Binder design review for an HTH cro/C1-type domain-containing protein

The starting design was an 80-residue minibinder modelled against a bacterial HTH cro/C1-type domain-containing protein. All structures and outcomes here were computed, and none was confirmed by experiment.

Starting design: HKRLPPVRKSTRKKIAKAGFKVIIEGQEEIRKSDNFSKAYNKARKKLLKEIEKLSKKYNVDEEYLQNYFLGILDLMVLGQ

Target: MEKKRLHPVHPGEVLLEEFLKPMGFSQNRVAFNIGVPPRRINESVFQKRRITADTALRLARFFGTSPEFWLGLQAQYDLDVTSDELGERLEREVKEYTKIV

Backbone model:
Amino acid sequence: MEKKRLHPVHPGEVLLEEFLKPMGFSQNRVAFNIGVPPRRINESVFQKRRITADTALRLARFFGTSPEFWLGLQAQYDLDVTSDELGERLEREVKEYTKIV
Amino acid sequence: HKRLPPVRKSTRKKIAKAGFKVIIEGQEEIRKSDNFSKAYNKARKKLLKEIEKLSKKYNVDEEYLQNYFLGILDLMVLGQ
């Protein structure tokens, strides 16, 4: 029985695939409507830029989500990527508090 | 847990699309409802059914998907 997981999901991919594409919005149209430079949206979609609180608030207002939705996606992505990079190092380098007495 | 091998990227895309669709639809229904608890429980139940389906279809750990997608639903609707 082999169980599997997902590759990390960047919030920019969620923005592109689950909001922009289904709604027929261009990246430029979104950037214009939320008052940010188009490069900010482009870089988020291409996973080169973190979604900051400023962007999260703007996206949340425009799309009708919570700002915590966007920030939570970013946090989950950061955890997934960092966990993948650490691998077994985390367990080797840091013991659980209850096990160090 | 993150030690599991990842699915193929195309499979990941399909799973993410299905899971996020249910989450976004659930959030919309919760926003329209005058009974948060009832709407939240309905959305959560719907998401759990989709997770079970995705887990079986693509051989992905069900507990992993639950932790991932339920956490996102909660962030979206319960907020800080």
């Amino acid at each position: 029985m082999e169980k599997k997981r997902l590759h990390p999901v960047h919030p920019g991919e969620v923005l592109l695939e689950e909001f922009l594409k289904p709604m027929g919005f261009s990246q430029n149209r979104v950037a214009f409507n939320i008052g940010v430079p188009p490069r900010r949206i482009n870089e988020s979609v291409f996973q080169k830029r973190r979604i900051t609180a400023d962007t999260a608030l703007r996206l949340a207002r425009f799309f009708g989500t919570s700002p915590e939705f966007w920030l939570g996606l970013q946090a989950q992505y950061d955890l997934d990527v960092t966990s993948d990079e650490l691998g077994e190092r985390l367990e080797r380098e840091v013991k659980e508090y209850t096990k160090i007495v | 847990h993150k030690r599991l091998p990842p699915v193929r990227k195309s499979t990941r895309k399909k799973i993410a699309k299905a899971g996020f669709k249910v989450i976004i639809e659930g959030q919309e229904e919760i926003r329209k409802s005058d009974n948060f608890s009832k709407a939240y429980n309905k959305a959560r139940k719907k998401l759990l059914k989709e997770i079970e389906k995705l887990s079986k279809k693509y051989n992905v750990d069900e507990e992993y998907l639950q932790n991932y997608f339920l956490g996102i639903l909660d962030l979206m609707v319960l907020g800080q």

The binder sat across two parts of the target. Its N-terminal loop and the loop around N59 made backbone hydrogen bonds with the target's N-terminal tail, while binder R12, I15, Y64, L65 and Y68 gathered around target L6. Binder F20, I24, I72 and M76, from the first and third helices, covered a largely hydrophobic surface that included target V14, F19, F69 and L73. All mutations below were made in the binder, and the starting design served as the first lead.

When Y68V was introduced in trial 1, the predicted complex was weaker. The tyrosine, on the third helix, had rested against target L6, V9 and Q76. Valine was probably too short to span these residues, although the variant could not be placed reliably enough to tell.

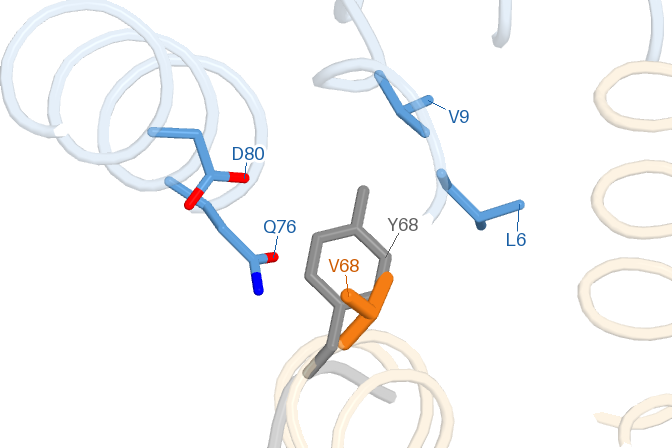
Y68V beside target L6, V9, Q76 and D80, with the old side chain in gray, the new one in orange and target residues in blue. Dashes in these pictures mark polar contacts in a single prediction; only those that persist from model to model count as bonds in the text.

In trial 2, the I72F variant was predicted to bind far more strongly than the starting design. Isoleucine on the third helix had touched target F69 and L73, and phenylalanine kept both while adding target G72 and Q76. The ring probably covered more of the target helix, where glycine leaves room for a neighbour. Among other shifts, binder I24 gained contact with target E18, and binder K13 lost its salt bridge to target E17. This variant became the current lead.

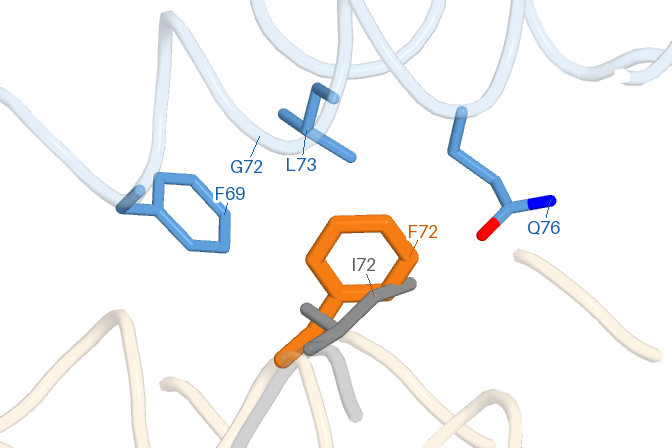
I72F with target F69, G72, L73 and Q76.

With L65R in trial 3, modelled affinity fell sharply. This third-helix leucine had lain against target L6, and the arginine variant had no dependable binding mode. A long, charged side chain was probably costly to bury in that hydrophobic cluster.

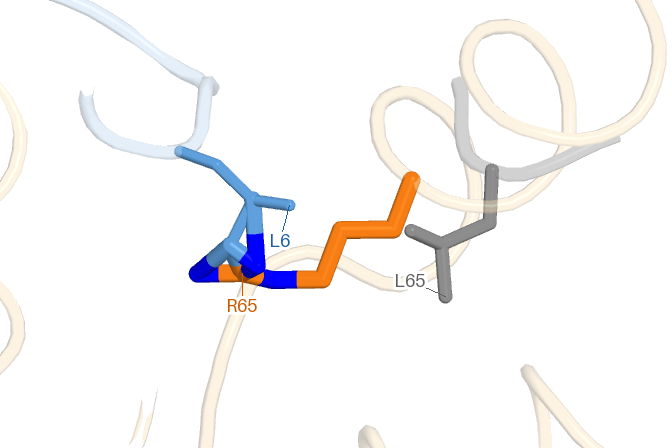
L65R next to target L6.

In trial 4, the predicted grip of the L4E variant neither tightened nor loosened appreciably, and leucine stayed. In the N-terminal loop, it had lain along target K3, K4 and R5, with a backbone hydrogen bond to the arginine. Glutamate only grazed target K4, and binder P5 also lost its bond to target R5. Attraction between the acid and this basic stretch may have offset the losses.

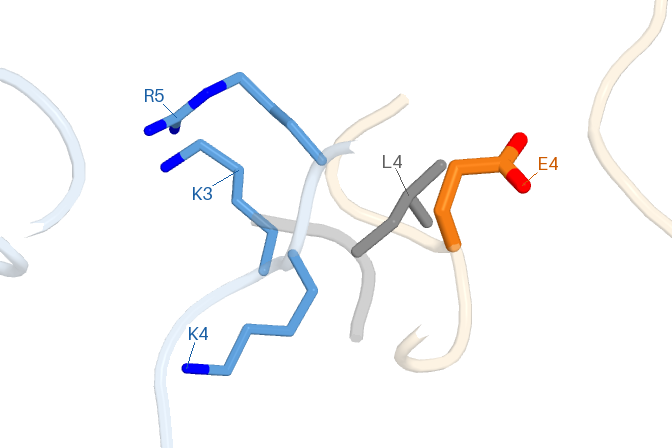
L4E alongside target K3, K4 and R5.

For Y68M in trial 5, computed affinity declined steeply. In the current lead the tyrosine touched target L6 and Q76, whereas methionine reached only L6. Binder V7 and R12 also lost hydrogen bonds to the target's tail. Together with the valine result, this suggested that the long, rigid aromatic side chain helped tie that tail to the target's helical surface.

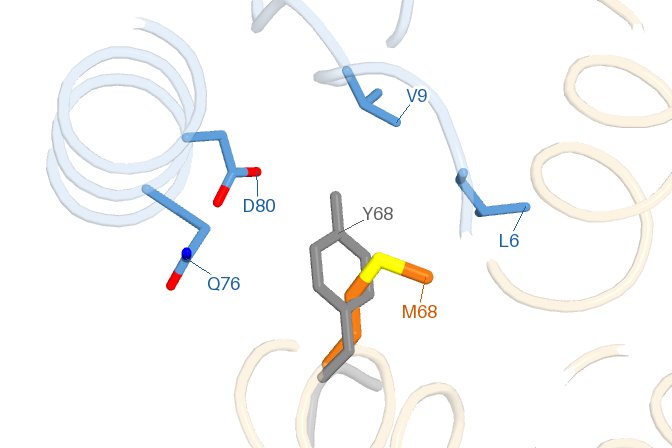
Y68M among target L6, V9, Q76 and D80.

The Y68V/F72T variant of trial 6 was expected to bind far more weakly than the current lead. The two rings had together covered target L6, F69, G72, L73 and Q76, and no trustworthy arrangement emerged without them. Two small side chains presumably left much of that surface bare. Y68V had already been unfavorable in the starting design, but F72T was never tried alone, so its share was unknown.

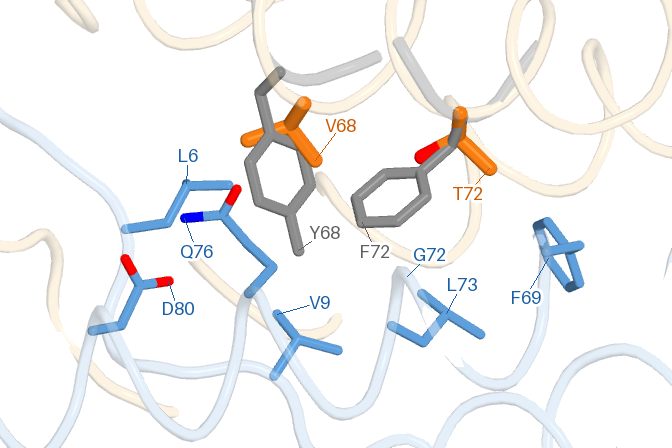
Y68V/F72T laid onto the earlier design's pose, with target L6, V9, F69, G72, L73, Q76 and D80.

When L75G was made in trial 7, the modelled complex was much weaker. Near the end of the third helix, leucine had contacted target E68 and F69. Glycine preserved only the backbone hydrogen bond to target S66, and further losses included binder L78 against target E68 and binder L65 against target L6. Removing the side chain probably cost packing, and glycine may also have made the helix less stable.

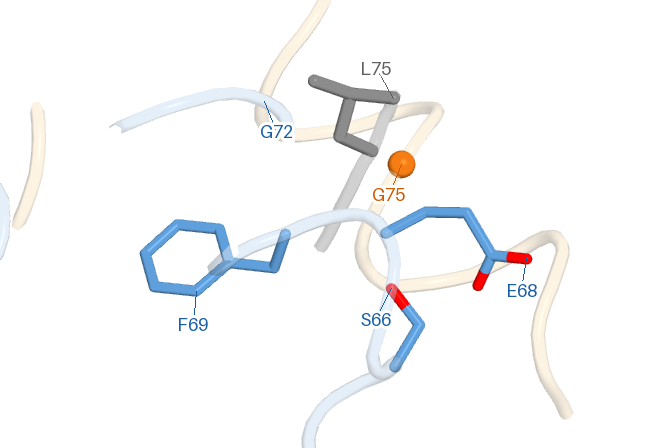
L75G with target S66, E68, F69 and G72.

In trial 8, the H1T variant seemed, by prediction, to bind about as strongly as the current lead, and it was not kept. Histidine at the binder's tip had only brushed target E91, and threonine made similarly faint contact with target E88 and E91. The position appeared too peripheral to matter much.

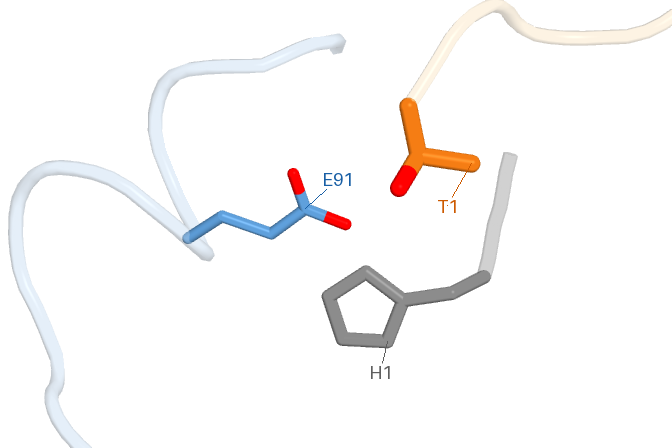
H1T near target E91, with the old binder laid onto the new pose.

With Y64L in trial 9, predicted affinity held, and the current lead kept its tyrosine. Both side chains met target R5 and L6 from the third helix. Leucine apparently supplied enough hydrophobic surface here without a ring or a hydroxyl group.

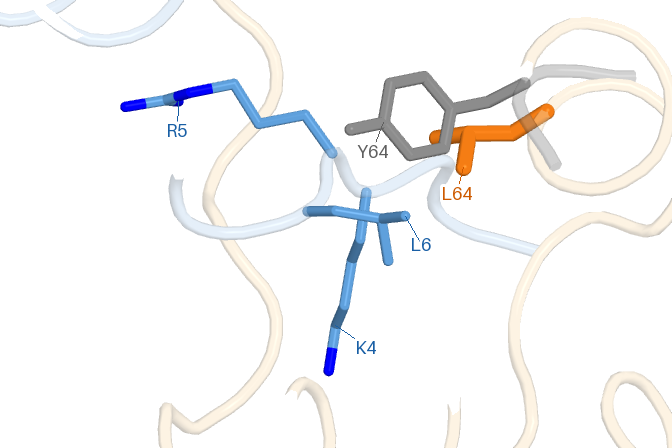
Y64L beside target K4, R5 and L6.

In trial 10, the computed grip of the M76I variant tightened, and the mutation joined I72F in the current lead. Like methionine, isoleucine at the end of the third helix sat against target T65 and F69 and shared a backbone hydrogen bond with target S66. Binder R31 gained contact with target G64, while binder L75 lost target F69. The stiffer, branched side chain may have fitted better, but the contacts alone did not explain the gain.

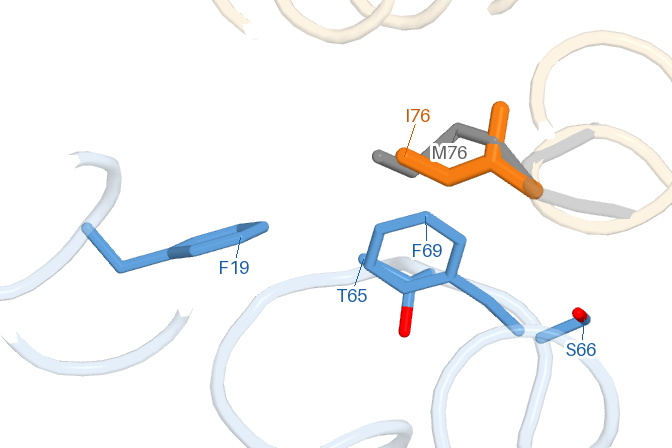
M76I among target F19, T65, S66 and F69.

For I24M in trial 11, predicted affinity dropped heavily. Isoleucine on the first helix had nestled against target E18 and F19, while the methionine variant's position on the target was uncertain. Since both residues are hydrophobic, the site probably depended on isoleucine's compact, branched shape.

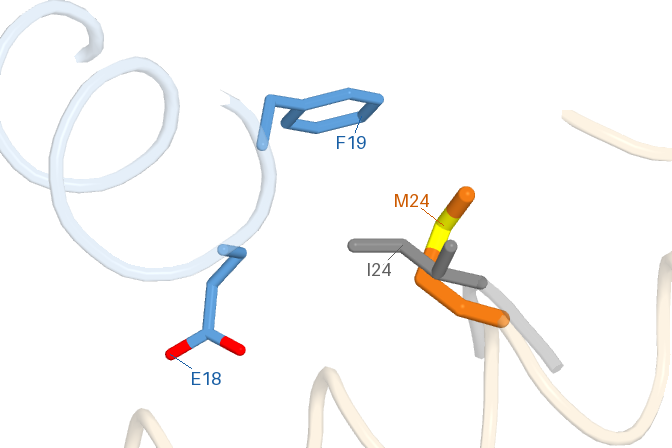
I24M with target E18 and F19.

The I15G variant of trial 12 was expected to show weaker binding than the current lead. Isoleucine had reached target L6 from the first helix, but glycine made no consistent contact. Binder V7 and R12 lost hydrogen bonds to the target's tail, although binder K17 and N59 gained bonds elsewhere. A gap beside target L6 and a more flexible helix were both plausible causes.

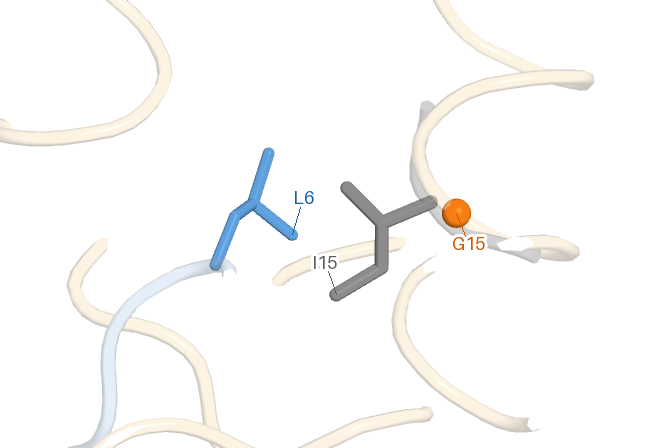
I15G next to target L6.

When R12T was introduced in trial 13, the predicted complex was tighter, and the mutation was carried forward. Early in the first helix, arginine had touched target L6, H7 and V9, bonded to the backbone of target H7 and P8, and formed a salt bridge with target E13. Threonine retained just the contacts with target L6 and H7 and the bond to H7. Meanwhile, binder K13 met target E13, and binder D61 gained a backbone hydrogen bond with target K4. The smaller residue may have let the tail settle more comfortably, outweighing the lost salt bridge.

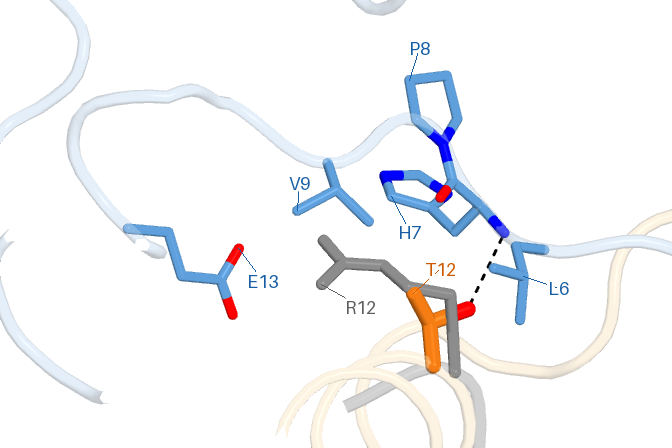
R12T with target L6, H7, P8, V9 and E13.

In trial 14, the V7L variant was modelled as binding about as strongly as the current lead and was set aside. Both loop residues touched target K4 and paired with the backbone of target R5. Leucine added packing against target R5 and L6, but binder L65 lost target L6 and binder D61 lost its bond to target K4. The extra bulk seemed to trade one set of contacts for another.

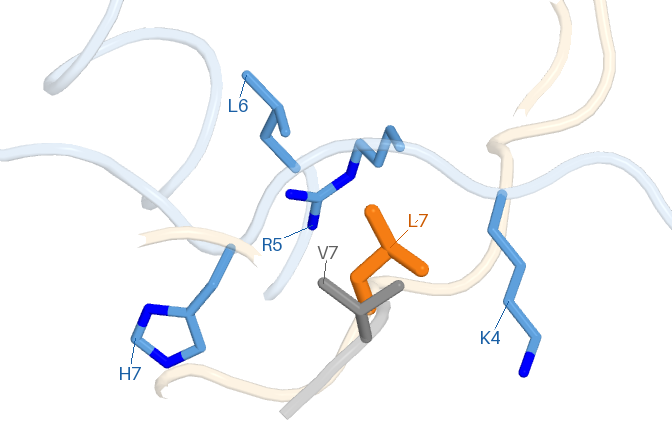
V7L alongside target K4, R5, L6 and H7.

With V7A/Q27N in trial 15, computed affinity rose, and both mutations entered the current lead. In the loop, alanine preserved valine's contact with target K4 and its backbone bond to target R5. On the first helix, asparagine bonded to the backbone of target G64, as glutamine had. The unchanged contacts offered no explanation, and neither mutation could be credited alone.

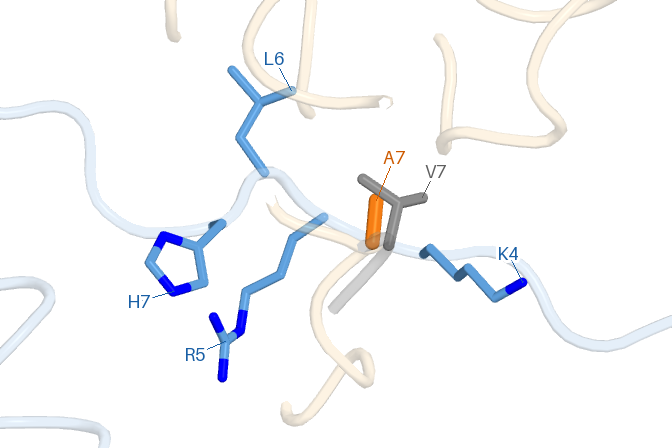
V7A alongside target K4, R5, L6 and H7.

In trial 16, the predicted grip of the F72M variant was essentially unchanged, so phenylalanine remained. Methionine kept target L73 and Q76 but gave up target F69 and G72, while binder R3 gained a hydrogen bond to the backbone of target S83. Reaching target Q76, which the original isoleucine had not done, may therefore have mattered more than having a ring.

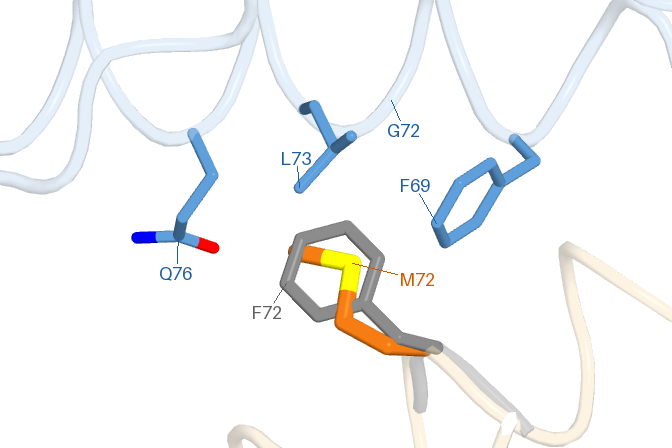
F72M with target F69, G72, L73 and Q76.

The best design overall carried V7A/R12T/Q27N/I72F/M76I. It was predicted to bind far better than the starting design, with a confidently modelled interface.

Final design: HKRLPPARKSTTKKIAKAGFKVIIEGNEEIRKSDNFSKAYNKARKKLLKEIEKLSKKYNVDEEYLQNYFLGFLDLIVLGQ

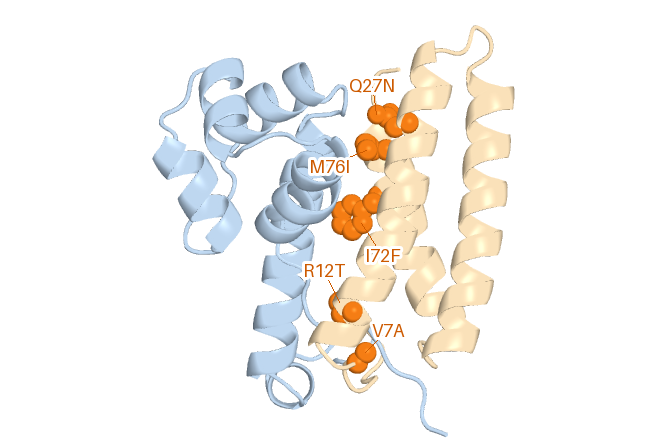
The final complex, with the target in pale blue, the binder in pale orange and side chains that differ from the start as orange spheres.

The predictions favored a binder that held the target's tail and helical surface together. Along the tail, this meant backbone hydrogen bonds from binder positions 4, 5, 7, 59 and 61, threonine over arginine at 12, and hydrophobic side chains at 15, 64 and 65 around target L6. Tyrosine at binder position 68 linked that leucine to target Q76. On the helical surface, the predictions favored phenylalanine or methionine at binder position 72, leucine at 75 and isoleucine over methionine at 24 and 76, alongside the unvaried F20. Binder A7 and N27 were favored as a pair, while positions 1, 4 and 64 tolerated the replacements tried. The changes to avoid in the binder were glycine at 15 or 75, arginine at 65, methionine at 24, and smaller, nonaromatic residues at 68.